# Supplementary Note: Side-Chain Replacements in an Antibody Fv against Pseudomonadota DNA Primase

## The target surface and the starting antibody

The binder covers a patch of DNA primase built mostly from helices, with a few loop residues at its edges. Basic Arg25 and Lys26 lie beside Gln22 and Tyr23; elsewhere the patch offers the aromatic ring of Tyr81, the acidic side chain of Glu91, and the nonpolar Pro18 and Leu92. DNA primase, here from Pseudomonadota, makes the short RNA primers that start DNA synthesis.

The binder is an antibody Fv. The prefixes H: and L: mark its heavy and light chains, and residues without a prefix belong to the target. Numbering is sequential along each chain, not an antibody scheme.

All structures and binding effects described here are computed, not measured in the laboratory.

Target sequence: MNKSVNRFKSGFNAALLPSAAQYYRKQGLILKGGGEWKSAICPFHPDTKPSLRLRLDSGSFKCMACGAHGGDIVAFHMKRYNLDFVSAVKELGAWRHG

Starting antibody: VH: QVQLVQSGAEVKKPGASVKVSCKASGYTGPPREISWVRQAPGQGLEWMGVIYNPRQIRYAQKLQGRVTMTTDTSTSTAYMELRSLRSDDTAVYYCARSFIYDMDVWGQGTTVTVSS VL: DIQMTQSPSSLSASVGDRVTITCRASEDIENDLSWYQQKPGKAPKLLIYAASRLKTGVPSRFSGSGSGTDFTLTISSLQPEDFATYYCQQDYDLITFGQGTKLEIK

Predicted structure:
Amino acid sequence: MNKSVNRFKSGFNAALLPSAAQYYRKQGLILKGGGEWKSAICPFHPDTKPSLRLRLDSGSFKCMACGAHGGDIVAFHMKRYNLDFVSAVKELGAWRHG
Amino acid sequence: QVQLVQSGAEVKKPGASVKVSCKASGYTGPPREISWVRQAPGQGLEWMGVIYNPRQIRYAQKLQGRVTMTTDTSTSTAYMELRSLRSDDTAVYYCARSFIYDMDVWGQGTTVTVSS
Amino acid sequence: DIQMTQSPSSLSASVGDRVTITCRASEDIENDLSWYQQKPGKAPKLLIYAASRLKTGVPSRFSGSGSGTDFTLTISSLQPEDFATYYCQQDYDLITFGQGTKLEIK
């Protein structure tokens, strides 16, 4: 099931998003593992084990402990900082201004 | 409108410590990453470190072992403590909100003078 | 550490001139390059992020270009208020600043 919402709203431009690899590198996460899914300490609950799984190509993520999940870095950013969609994409530099 | 307000100027002797505060105002959301940057008189900007959250802190190699960065989320305040001060630690110390691409919000700066 | 080298260290120019300042990274930093303006006694001000994206509110005479290791800040028509020191900054791996370029108005 695809958890990414189709975001063709006025002002949003997906081409302006950072890559998932760039975004996750800058989140201060210590990434472990050599496969397509990396592991990290989950920022969504008090985590002591690397229970967060994420992909550097798509930005898809899921915490195997608390169930936090999403299909892309916008979903991750919205959940980490408790932001609505427009606020999140503005912070990610993906909102075109008229 | 987010603002970063820093503590006041400090005068210290060599060997002492200094602790600078940086209070975020204008929002009370989840913690944001804060970088600390200093600038000696007539010199360029020197990055000191970043605190992403209480468990994830990265220090500039030059300062490793002498600097501690902390946050208090209940007051939206970040702290930078520099120990074993030397005269060449005399500088203006800035906090800045460090985010995906940039430091878009800066504190006003805190002058720390280290003299005999 | 990724080293950032700016050129020139200082320059003088007249109002209306086109000014370019360069910044070279010691390794490939993709587009993780920002430009800051700093006036005496003030905190730095962000001008350009992601190598070429103009921060909202910054005059359109400022522009940035480059990727990888070589980056340029351009002021297309220098104004009196552009007298300042300019810094590049990478955040590809931690953060480092260039040494700065002091721009003086003739």
């Amino acid at each position: 099931m695809n958890k990414s919402v189709n975001r063709f709203k006025s002002g949003f431009n997906a081409a302006l998003l950072p890559s998932a690899a760039q975004y996750y590198r800058k989140q201060g996460l210590i990434l472990k593992g050599g496969g397509e899914w990396k592991s990290a300490i989950c920022p969504f609950h008090p985590d002591t084990k690397p229970s967060l799984r994420l992909r550097l190509d798509s930005g898809s993520f899921k915490c195997m402990a608390c169930g936090a999940h999403g299909g892309d870095i916008v979903a991750f950013h919205m959940k980490r900082y408790n932001l609505d969609f427009v606020s999140a994409v503005k912070e990610l530099g993906a909102w075109r201004h008229g | 409108q987010v603002q970063l307000v820093q503590s006041g100027a400090e005068v210290k002797k060599p060997g002492a410590s200094v602790k600078v505060s940086c209070k975020a105002s204008g929002y009370t959301g989840p913690p944001r990453e804060i970088s600390w940057v200093r600038q000696a008189p007539g010199q360029g900007l020197e990055w000191m470190g970043v605190i992403y959250n209480p468990r994830q802190i990265r220090y500039a190699q030059k300062l490793q072992g002498r600097v501690t960065m902390t946050t208090d989320t209940s007051t939206s305040t970040a702290y930078m403590e520099l120990r074993s001060l030397r005269s060449d630690d005399t500088a203006v110390y800035y906090c800045a909100r460090s985010f995906i691409y940039d430091m878009d919000v800066w504190g006003q700066g805190t002058t720390v003078t280290v003299s005999s | 550490d990724i080293q950032m080298t700016q050129s020139p260290s200082s320059l003088s120019a007249s109002v209306g001139d086109r000014v370019t300042i360069t910044c070279r990274a010691s390794e490939d930093i993709e587009n993780d390059l920002s430009w800051y303006q700093q006036k005496p006694g003030k905190a730095p001000k962000l001008l350009i992020y992601a190598a070429s994206r103009l921060k909202t509110g910054v005059p359109s005479r400022f522009s940035g270009s480059g990727s990888g290791t070589d980056f340029t800040l351009t002021i297309s028509s220098l104004q009196p208020e552009d007298f300042a020191t300019y810094y590049c900054q990478q955040d590809y791996d931690l953060i480092t600043f260039g040494q700065g370029t002091k721009l003086e108005i003739k």

Each mutant is compared with the current lead, which at first is the starting antibody.

## Phenylalanine in place of L:Asp32

This mutant puts phenylalanine in place of L:Asp32, in CDR-L1. It is far inferior to the current lead by the score, and the lead stands. The aspartate hydrogen-bonds to Gln22 and forms salt bridges with Arg25 and Lys26. The phenylalanine mutant has no reliably modelled pose, so its contacts cannot be compared. A bulky nonpolar ring is probably a poor substitute for a small polar group beside two cations.

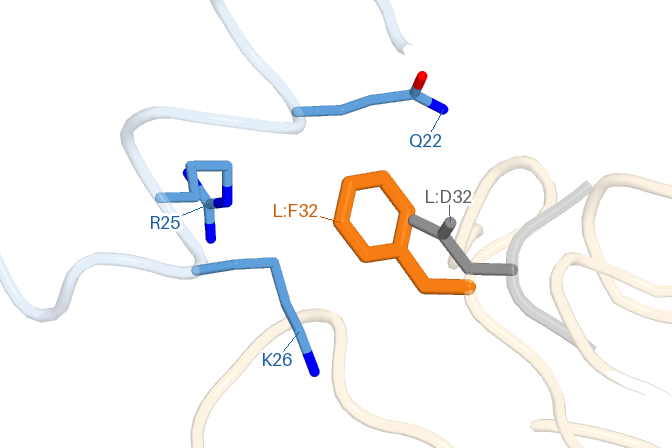
Phenylalanine in place of L:Asp32 near target Gln22, Arg25 and Lys26, with the old side chain gray, the new one orange and the target blue. These views use one predicted model apiece and draw its polar contacts as dashes; the text goes by what most predictions agree on, which may be fewer bonds.

## Proline in place of H:Arg32

Here proline takes the place of H:Arg32, in CDR-H1. The replacement is predicted to impair binding, and the current lead is kept. The arginine packs against Tyr81 and forms a salt bridge with Glu91; proline retains only the packing. H:Arg97 picks up a salt bridge with Glu91 and H:Tyr52 a backbone hydrogen bond to Arg80, yet these gains do not appear to make up for the charge lost at position 32.

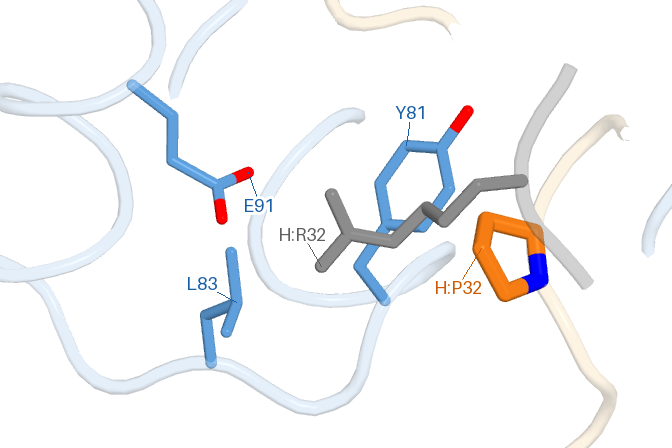
Proline in place of H:Arg32, with target Tyr81, Leu83 and Glu91.

## Glutamate in place of H:Arg32

The same position now receives glutamate. This mutant is predicted to destabilize the complex strongly, so the current lead does not change. No trustworthy placement emerges for the new side chain. Reversing the charge would set one acid near another, Glu91, and repulsion is a likely cause.

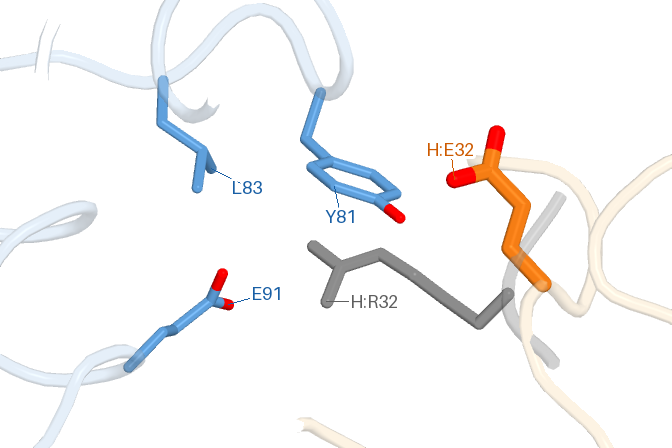
Glutamate in place of H:Arg32, with target Tyr81, Leu83 and Glu91.

## Threonine in place of H:Tyr101 and serine in place of L:Asp32

This mutant joins threonine in place of H:Tyr101, in CDR-H3, to serine in place of L:Asp32. Predicted binding is essentially unchanged, and the current lead remains. H:Tyr101 packs on Pro18, whereas threonine turns to Glu91 and Leu92 and hydrogen-bonds to the backbone of Glu91. L:Ser32 loses the salt bridges and keeps only marginal contact with Gln22 and Lys26, while L:Glu30 gains a hydrogen bond to Gln22. Gains and losses may offset each other, but the pair cannot be separated.

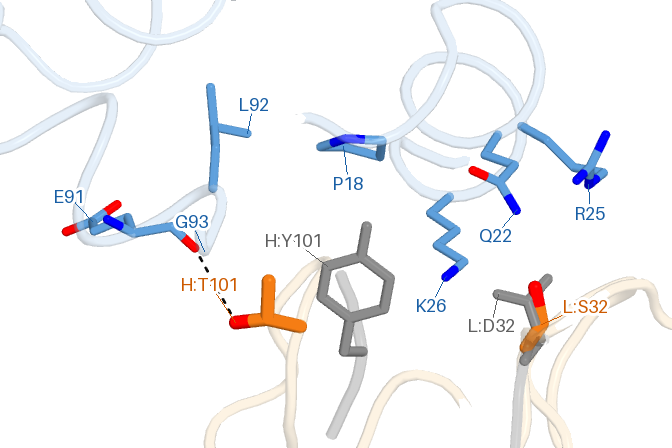
Threonine in place of H:Tyr101 and serine in place of L:Asp32, with target Pro18, Gln22, Arg25, Lys26, Glu91, Leu92 and Gly93.

## Phenylalanine in place of H:Tyr101 and of L:Tyr49

Two tyrosines, H:Tyr101 and the framework residue L:Tyr49, each become phenylalanine. By the score the mutant matches the current lead, which is retained. H:Phe101 still packs on Pro18 and adds Gln22; position L:49 has no lasting target contact with either residue. Both replacements keep the aromatic ring and remove only a hydroxyl, which fits the small effect.

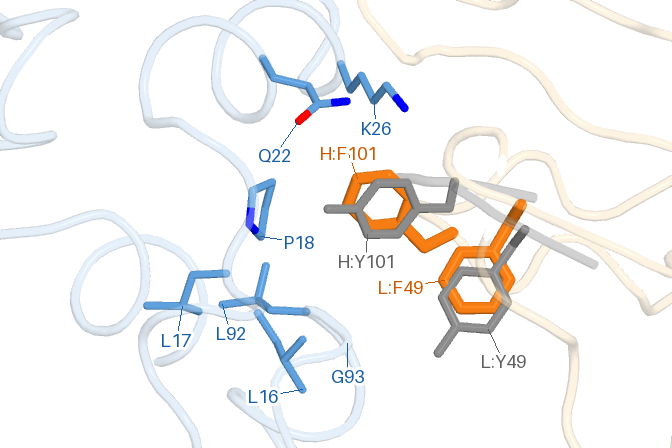
Phenylalanine in place of H:Tyr101 and of L:Tyr49, with target Leu16, Leu17, Pro18, Gln22, Lys26, Leu92 and Gly93.

## Glutamate in place of H:Pro30 and tryptophan in place of H:Tyr101

Glutamate replaces H:Pro30, in CDR-H1, and tryptophan replaces H:Tyr101. The mutant is predicted to improve binding and becomes the current lead. H:Glu30 keeps the packing on Tyr81 and adds a backbone-to-backbone hydrogen bond with it. H:Trp101 packs on Pro18 and Gln22, and its side chain hydrogen-bonds to the backbone of Leu92. Tryptophan's larger aromatic surface may help, but the two contributions are not isolated.

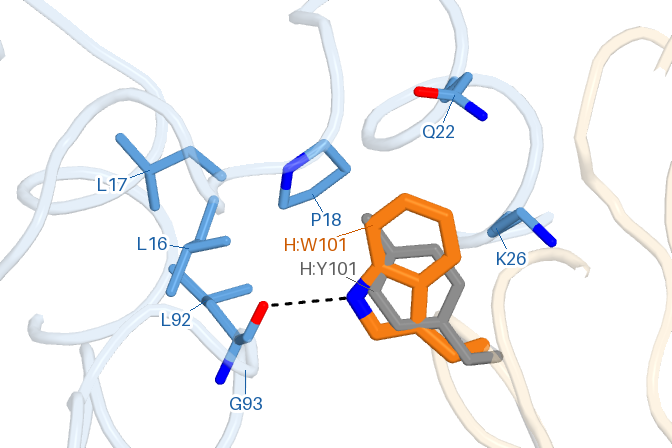
Tryptophan in place of H:Tyr101, with target Leu16, Leu17, Pro18, Gln22, Lys26, Leu92 and Gly93.

## Phenylalanine in place of H:Tyr52 and glutamine in place of H:Arg58

Both replacements fall in CDR-H2: phenylalanine for H:Tyr52 and glutamine for H:Arg58. Together they are predicted to diminish binding, and the current lead holds. H:Phe52 still packs on Gln27 and Gly28 and reaches Lys26 as well. H:Arg58, by contrast, gives up its side-chain hydrogen bond to the backbone of Gly28, and glutamine makes only slight contact there. That loss may matter, although the mutant does not show which replacement is responsible.

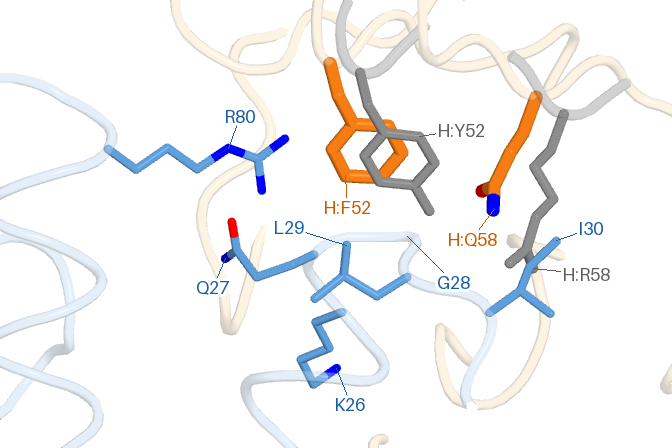
Phenylalanine in place of H:Tyr52 and glutamine in place of H:Arg58, with target Lys26, Gln27, Gly28, Leu29, Ile30 and Arg80.

## Leucine in place of H:Phe99 and glutamine in place of L:Tyr92

Leucine replaces H:Phe99, in CDR-H3, and glutamine replaces L:Tyr92, in CDR-L3. The score does not distinguish this mutant from the current lead, which carries on. Position H:99 makes only faint contact with Glu91 either way. L:Gln92 preserves the backbone hydrogen bond to Arg25 and the packing on it, and adds a further hydrogen bond. Meanwhile L:Asp32 loses its hydrogen bond to Gln22, which may cancel that gain.

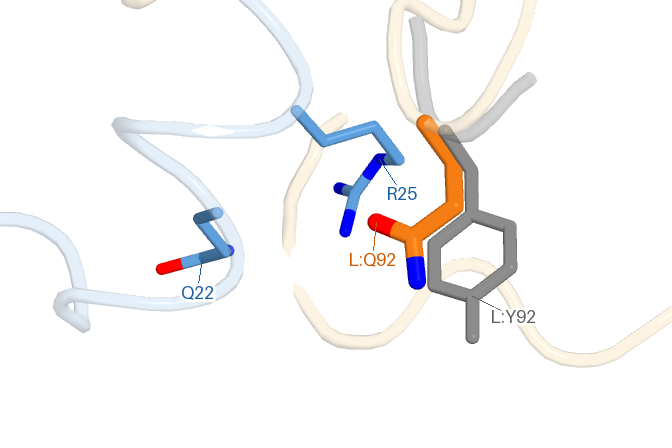
Glutamine in place of L:Tyr92, with target Gln22 and Arg25.

## Methionine in place of H:Arg32

Methionine stands in place of H:Arg32. The mutant is predicted to impair binding severely, and the current lead is unchanged. Both the packing on Tyr81 and the salt bridge with Glu91 vanish, and methionine settles into no lasting target contact. H:Gln56 also loses a hydrogen bond to the backbone of Gln27. An uncharged side chain cannot pair with Glu91, which probably contributes.

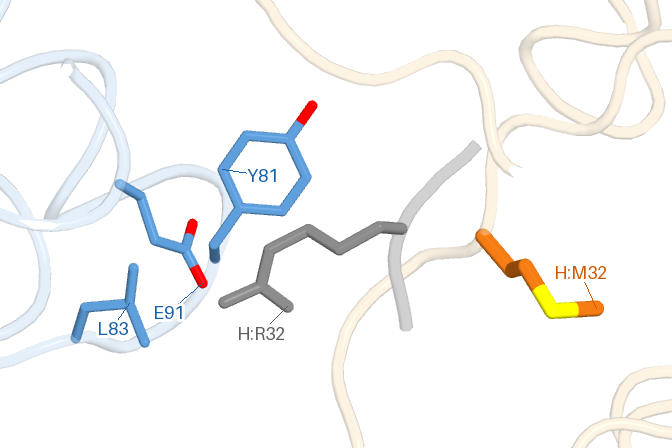
Methionine in place of H:Arg32, with target Tyr81, Leu83 and Glu91.

## Arginine in place of H:Thr28, leucine in place of H:Arg32 and leucine in place of L:Glu30

This mutant carries three replacements: arginine for H:Thr28, leucine for H:Arg32, and leucine for L:Glu30. It is far inferior by the score and does not displace the current lead. H:Arg28 takes over both the packing on Tyr81 and the salt bridge with Glu91, while H:Leu32 and L:Leu30 have no stable target contacts. The binder also shifts on the target, and H:Tyr52 loses its packing on Gln27. Moving the positive charge to position 28 evidently does not rescue the predicted binding, but the separate effects remain unresolved.

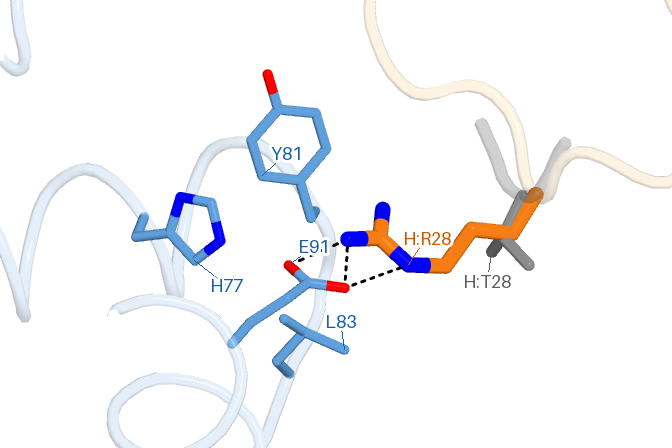
Arginine in place of H:Thr28, with the old binder laid onto the new pose and target His77, Tyr81, Leu83 and Glu91 drawn.

## Arginine in place of H:Phe99

Arginine alone replaces H:Phe99. It is predicted to boost binding, and this mutant is now the current lead. The contacts do not explain why: phenylalanine only grazes Glu91, and arginine forms no lasting target contact at all.

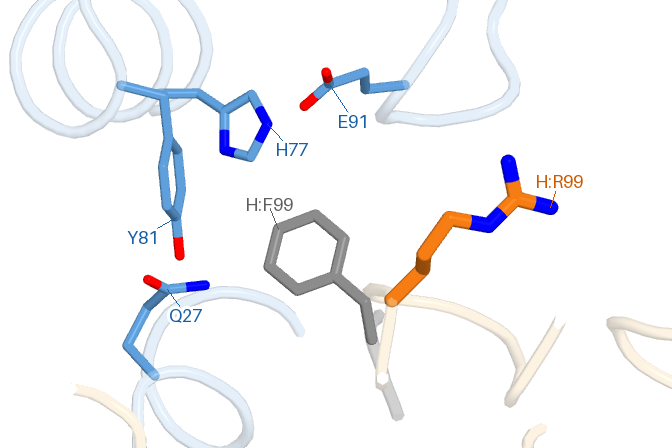
Arginine in place of H:Phe99, with target Gln27, His77, Tyr81 and Glu91.

## Threonine in place of H:Asn53 and valine in place of H:Ile100

Threonine goes in for H:Asn53, in CDR-H2, and valine for H:Ile100, in CDR-H3. The predicted stability of the complex stays level, leaving the current lead in place. Position H:53 brushes Arg80 before and after. H:Val100 keeps its packing on Tyr23 and Leu92 and its backbone hydrogen bond to Lys26, exchanging packing on Lys26 for packing on Pro18. The two aliphatic side chains differ little in size, consistent with the flat result.

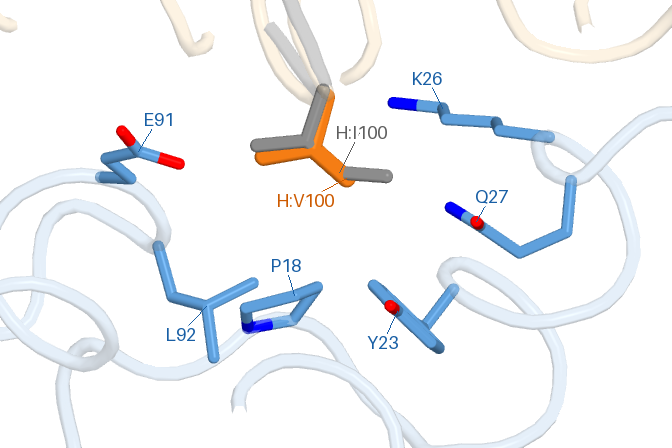
Valine in place of H:Ile100, with target Pro18, Tyr23, Lys26, Gln27, Glu91 and Leu92.

## Aspartate in place of H:Glu33, serine in place of H:Pro54 and valine in place of H:Ile100

Three heavy-chain replacements come together: aspartate for H:Glu33, serine for H:Pro54, and valine for H:Ile100. The combination is superior by the score and becomes the current lead. H:Asp33 preserves the hydrogen bond to Tyr81, and H:Ser54 gains packing on Pro43. H:Val100 retains Tyr23, Leu92 and the backbone hydrogen bond to Lys26. H:Gln56, however, loses a hydrogen bond to the backbone of Gln27. These modest contact changes do not reveal which replacement drives the improvement.

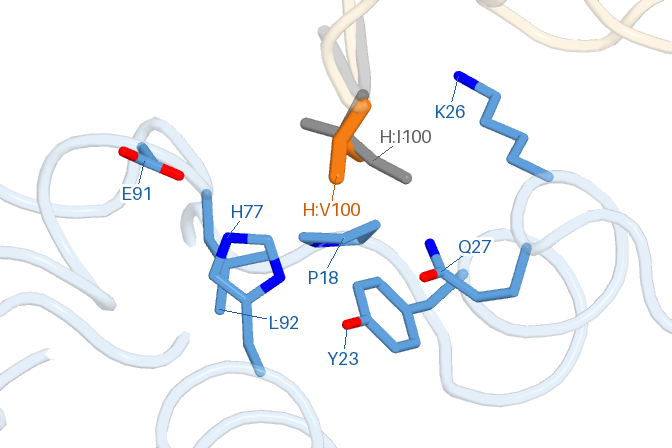
Valine in place of H:Ile100, with target Pro18, Tyr23, Lys26, Gln27, His77, Glu91 and Leu92.

## Asparagine in place of H:Ser54

Asparagine replaces H:Ser54. Predicted binding barely moves, and the current lead is retained. The packing on Pro43 disappears, but H:Tyr52 gains a hydrogen bond to the backbone of Lys26 and H:Gln56 one to that of Gln27. These polar contacts may compensate for the loss.

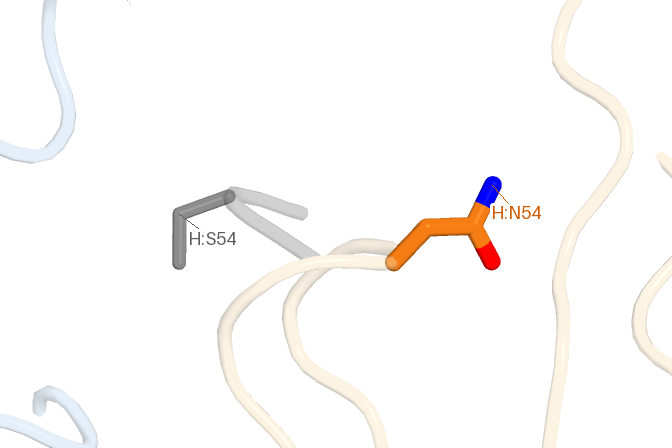
Asparagine in place of H:Ser54, with the old binder laid onto the new pose and no target residue close enough to be drawn.

## Glutamine in place of L:Asp91

In CDR-L3, glutamine replaces L:Asp91. The mutant scores level with the current lead, which stays. Either side chain touches Lys26 only lightly, so removing the negative charge here seems to cost little.

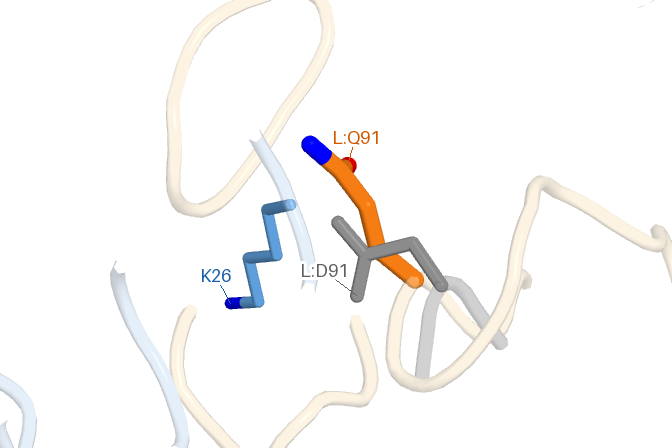
Glutamine in place of L:Asp91, with target Lys26.

## Asparagine in place of L:Asp32

Asparagine replaces L:Asp32. No meaningful change in binding is predicted, and the current lead continues. The salt bridges with Arg25 and Lys26 are lost, but asparagine hydrogen-bonds to both Gln22 and Lys26. Similar size and retained polarity probably soften the loss of charge.

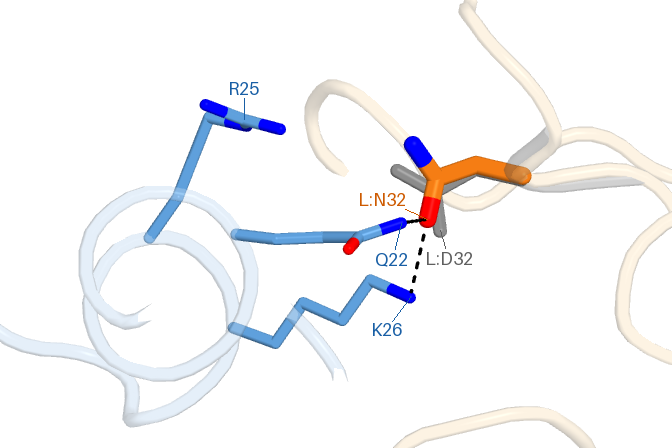
Asparagine in place of L:Asp32, with target Gln22, Arg25 and Lys26.

## Aspartate in place of H:Gly29

Aspartate replaces H:Gly29, in CDR-H1. The complex is predicted to be about as stable as before, so the current lead is not replaced. Glycine's slight contact with Tyr81 and Asn82 is lost, while H:Ser54 gains a hydrogen bond to Arg80, a possible offset.

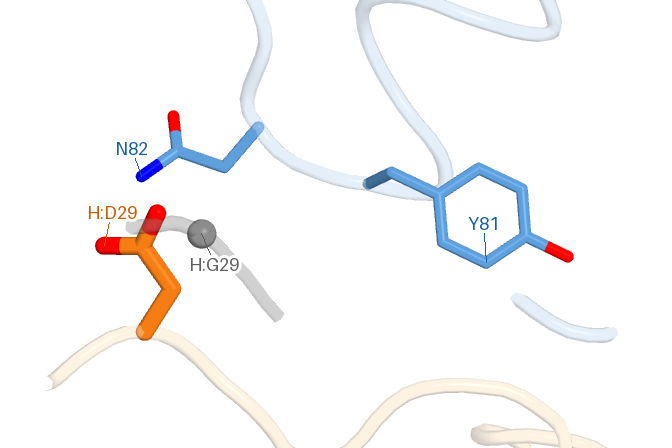
Aspartate in place of H:Gly29, with target Tyr81 and Asn82.

## The final design

The overall best is the mutant that introduced H:Asp33, H:Ser54 and H:Val100, which also carries H:Glu30, H:Arg99 and H:Trp101. It is predicted to bind far better than the starting antibody.

Final antibody: VH: QVQLVQSGAEVKKPGASVKVSCKASGYTGEPRDISWVRQAPGQGLEWMGVIYNSRQIRYAQKLQGRVTMTTDTSTSTAYMELRSLRSDDTAVYYCARSRVWDMDVWGQGTTVTVSS VL: DIQMTQSPSSLSASVGDRVTITCRASEDIENDLSWYQQKPGKAPKLLIYAASRLKTGVPSRFSGSGSGTDFTLTISSLQPEDFATYYCQQDYDLITFGQGTKLEIK

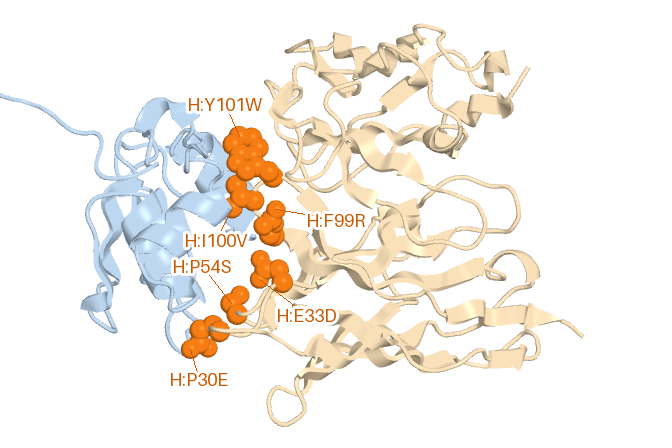
The whole final complex, with the target pale blue, the binder pale orange and the side chains that differ from the start shown as orange spheres.

## What this surface asks of a binder

The clearest preference is for arginine at H:32, where it can pack on Tyr81 and pair with Glu91. Proline, glutamate and methionine are each predicted to weaken binding there. Leucine fares badly too, though alongside other replacements, and an arginine at H:28 does not restore what is lost.

Beside Arg25 and Lys26, the predictions favor a small polar residue at L:32. Aspartate and asparagine perform alike, and serine is tolerated in a paired mutant, so a full negative charge seems dispensable; a large nonpolar ring is best avoided.

Near Pro18, Gln22 and Leu92, tryptophan at H:101 is favored, although its benefit is not separated from that of H:Glu30. At H:100, a compact aliphatic residue suits Tyr23 and Leu92; valine is neutral in one combination and part of an improvement in another. Around Gly28, keeping H:Tyr52 and H:Arg58 is the cautious choice, since only their joint replacement is modelled.

Arginine at H:99 is favored over phenylalanine for reasons the contacts do not show. H:Asp33 and H:Ser54 belong to an improved combination, but their individual value is unresolved, and asparagine serves equally well at H:54. L:91 and H:29 appear tolerant of the single replacements modelled.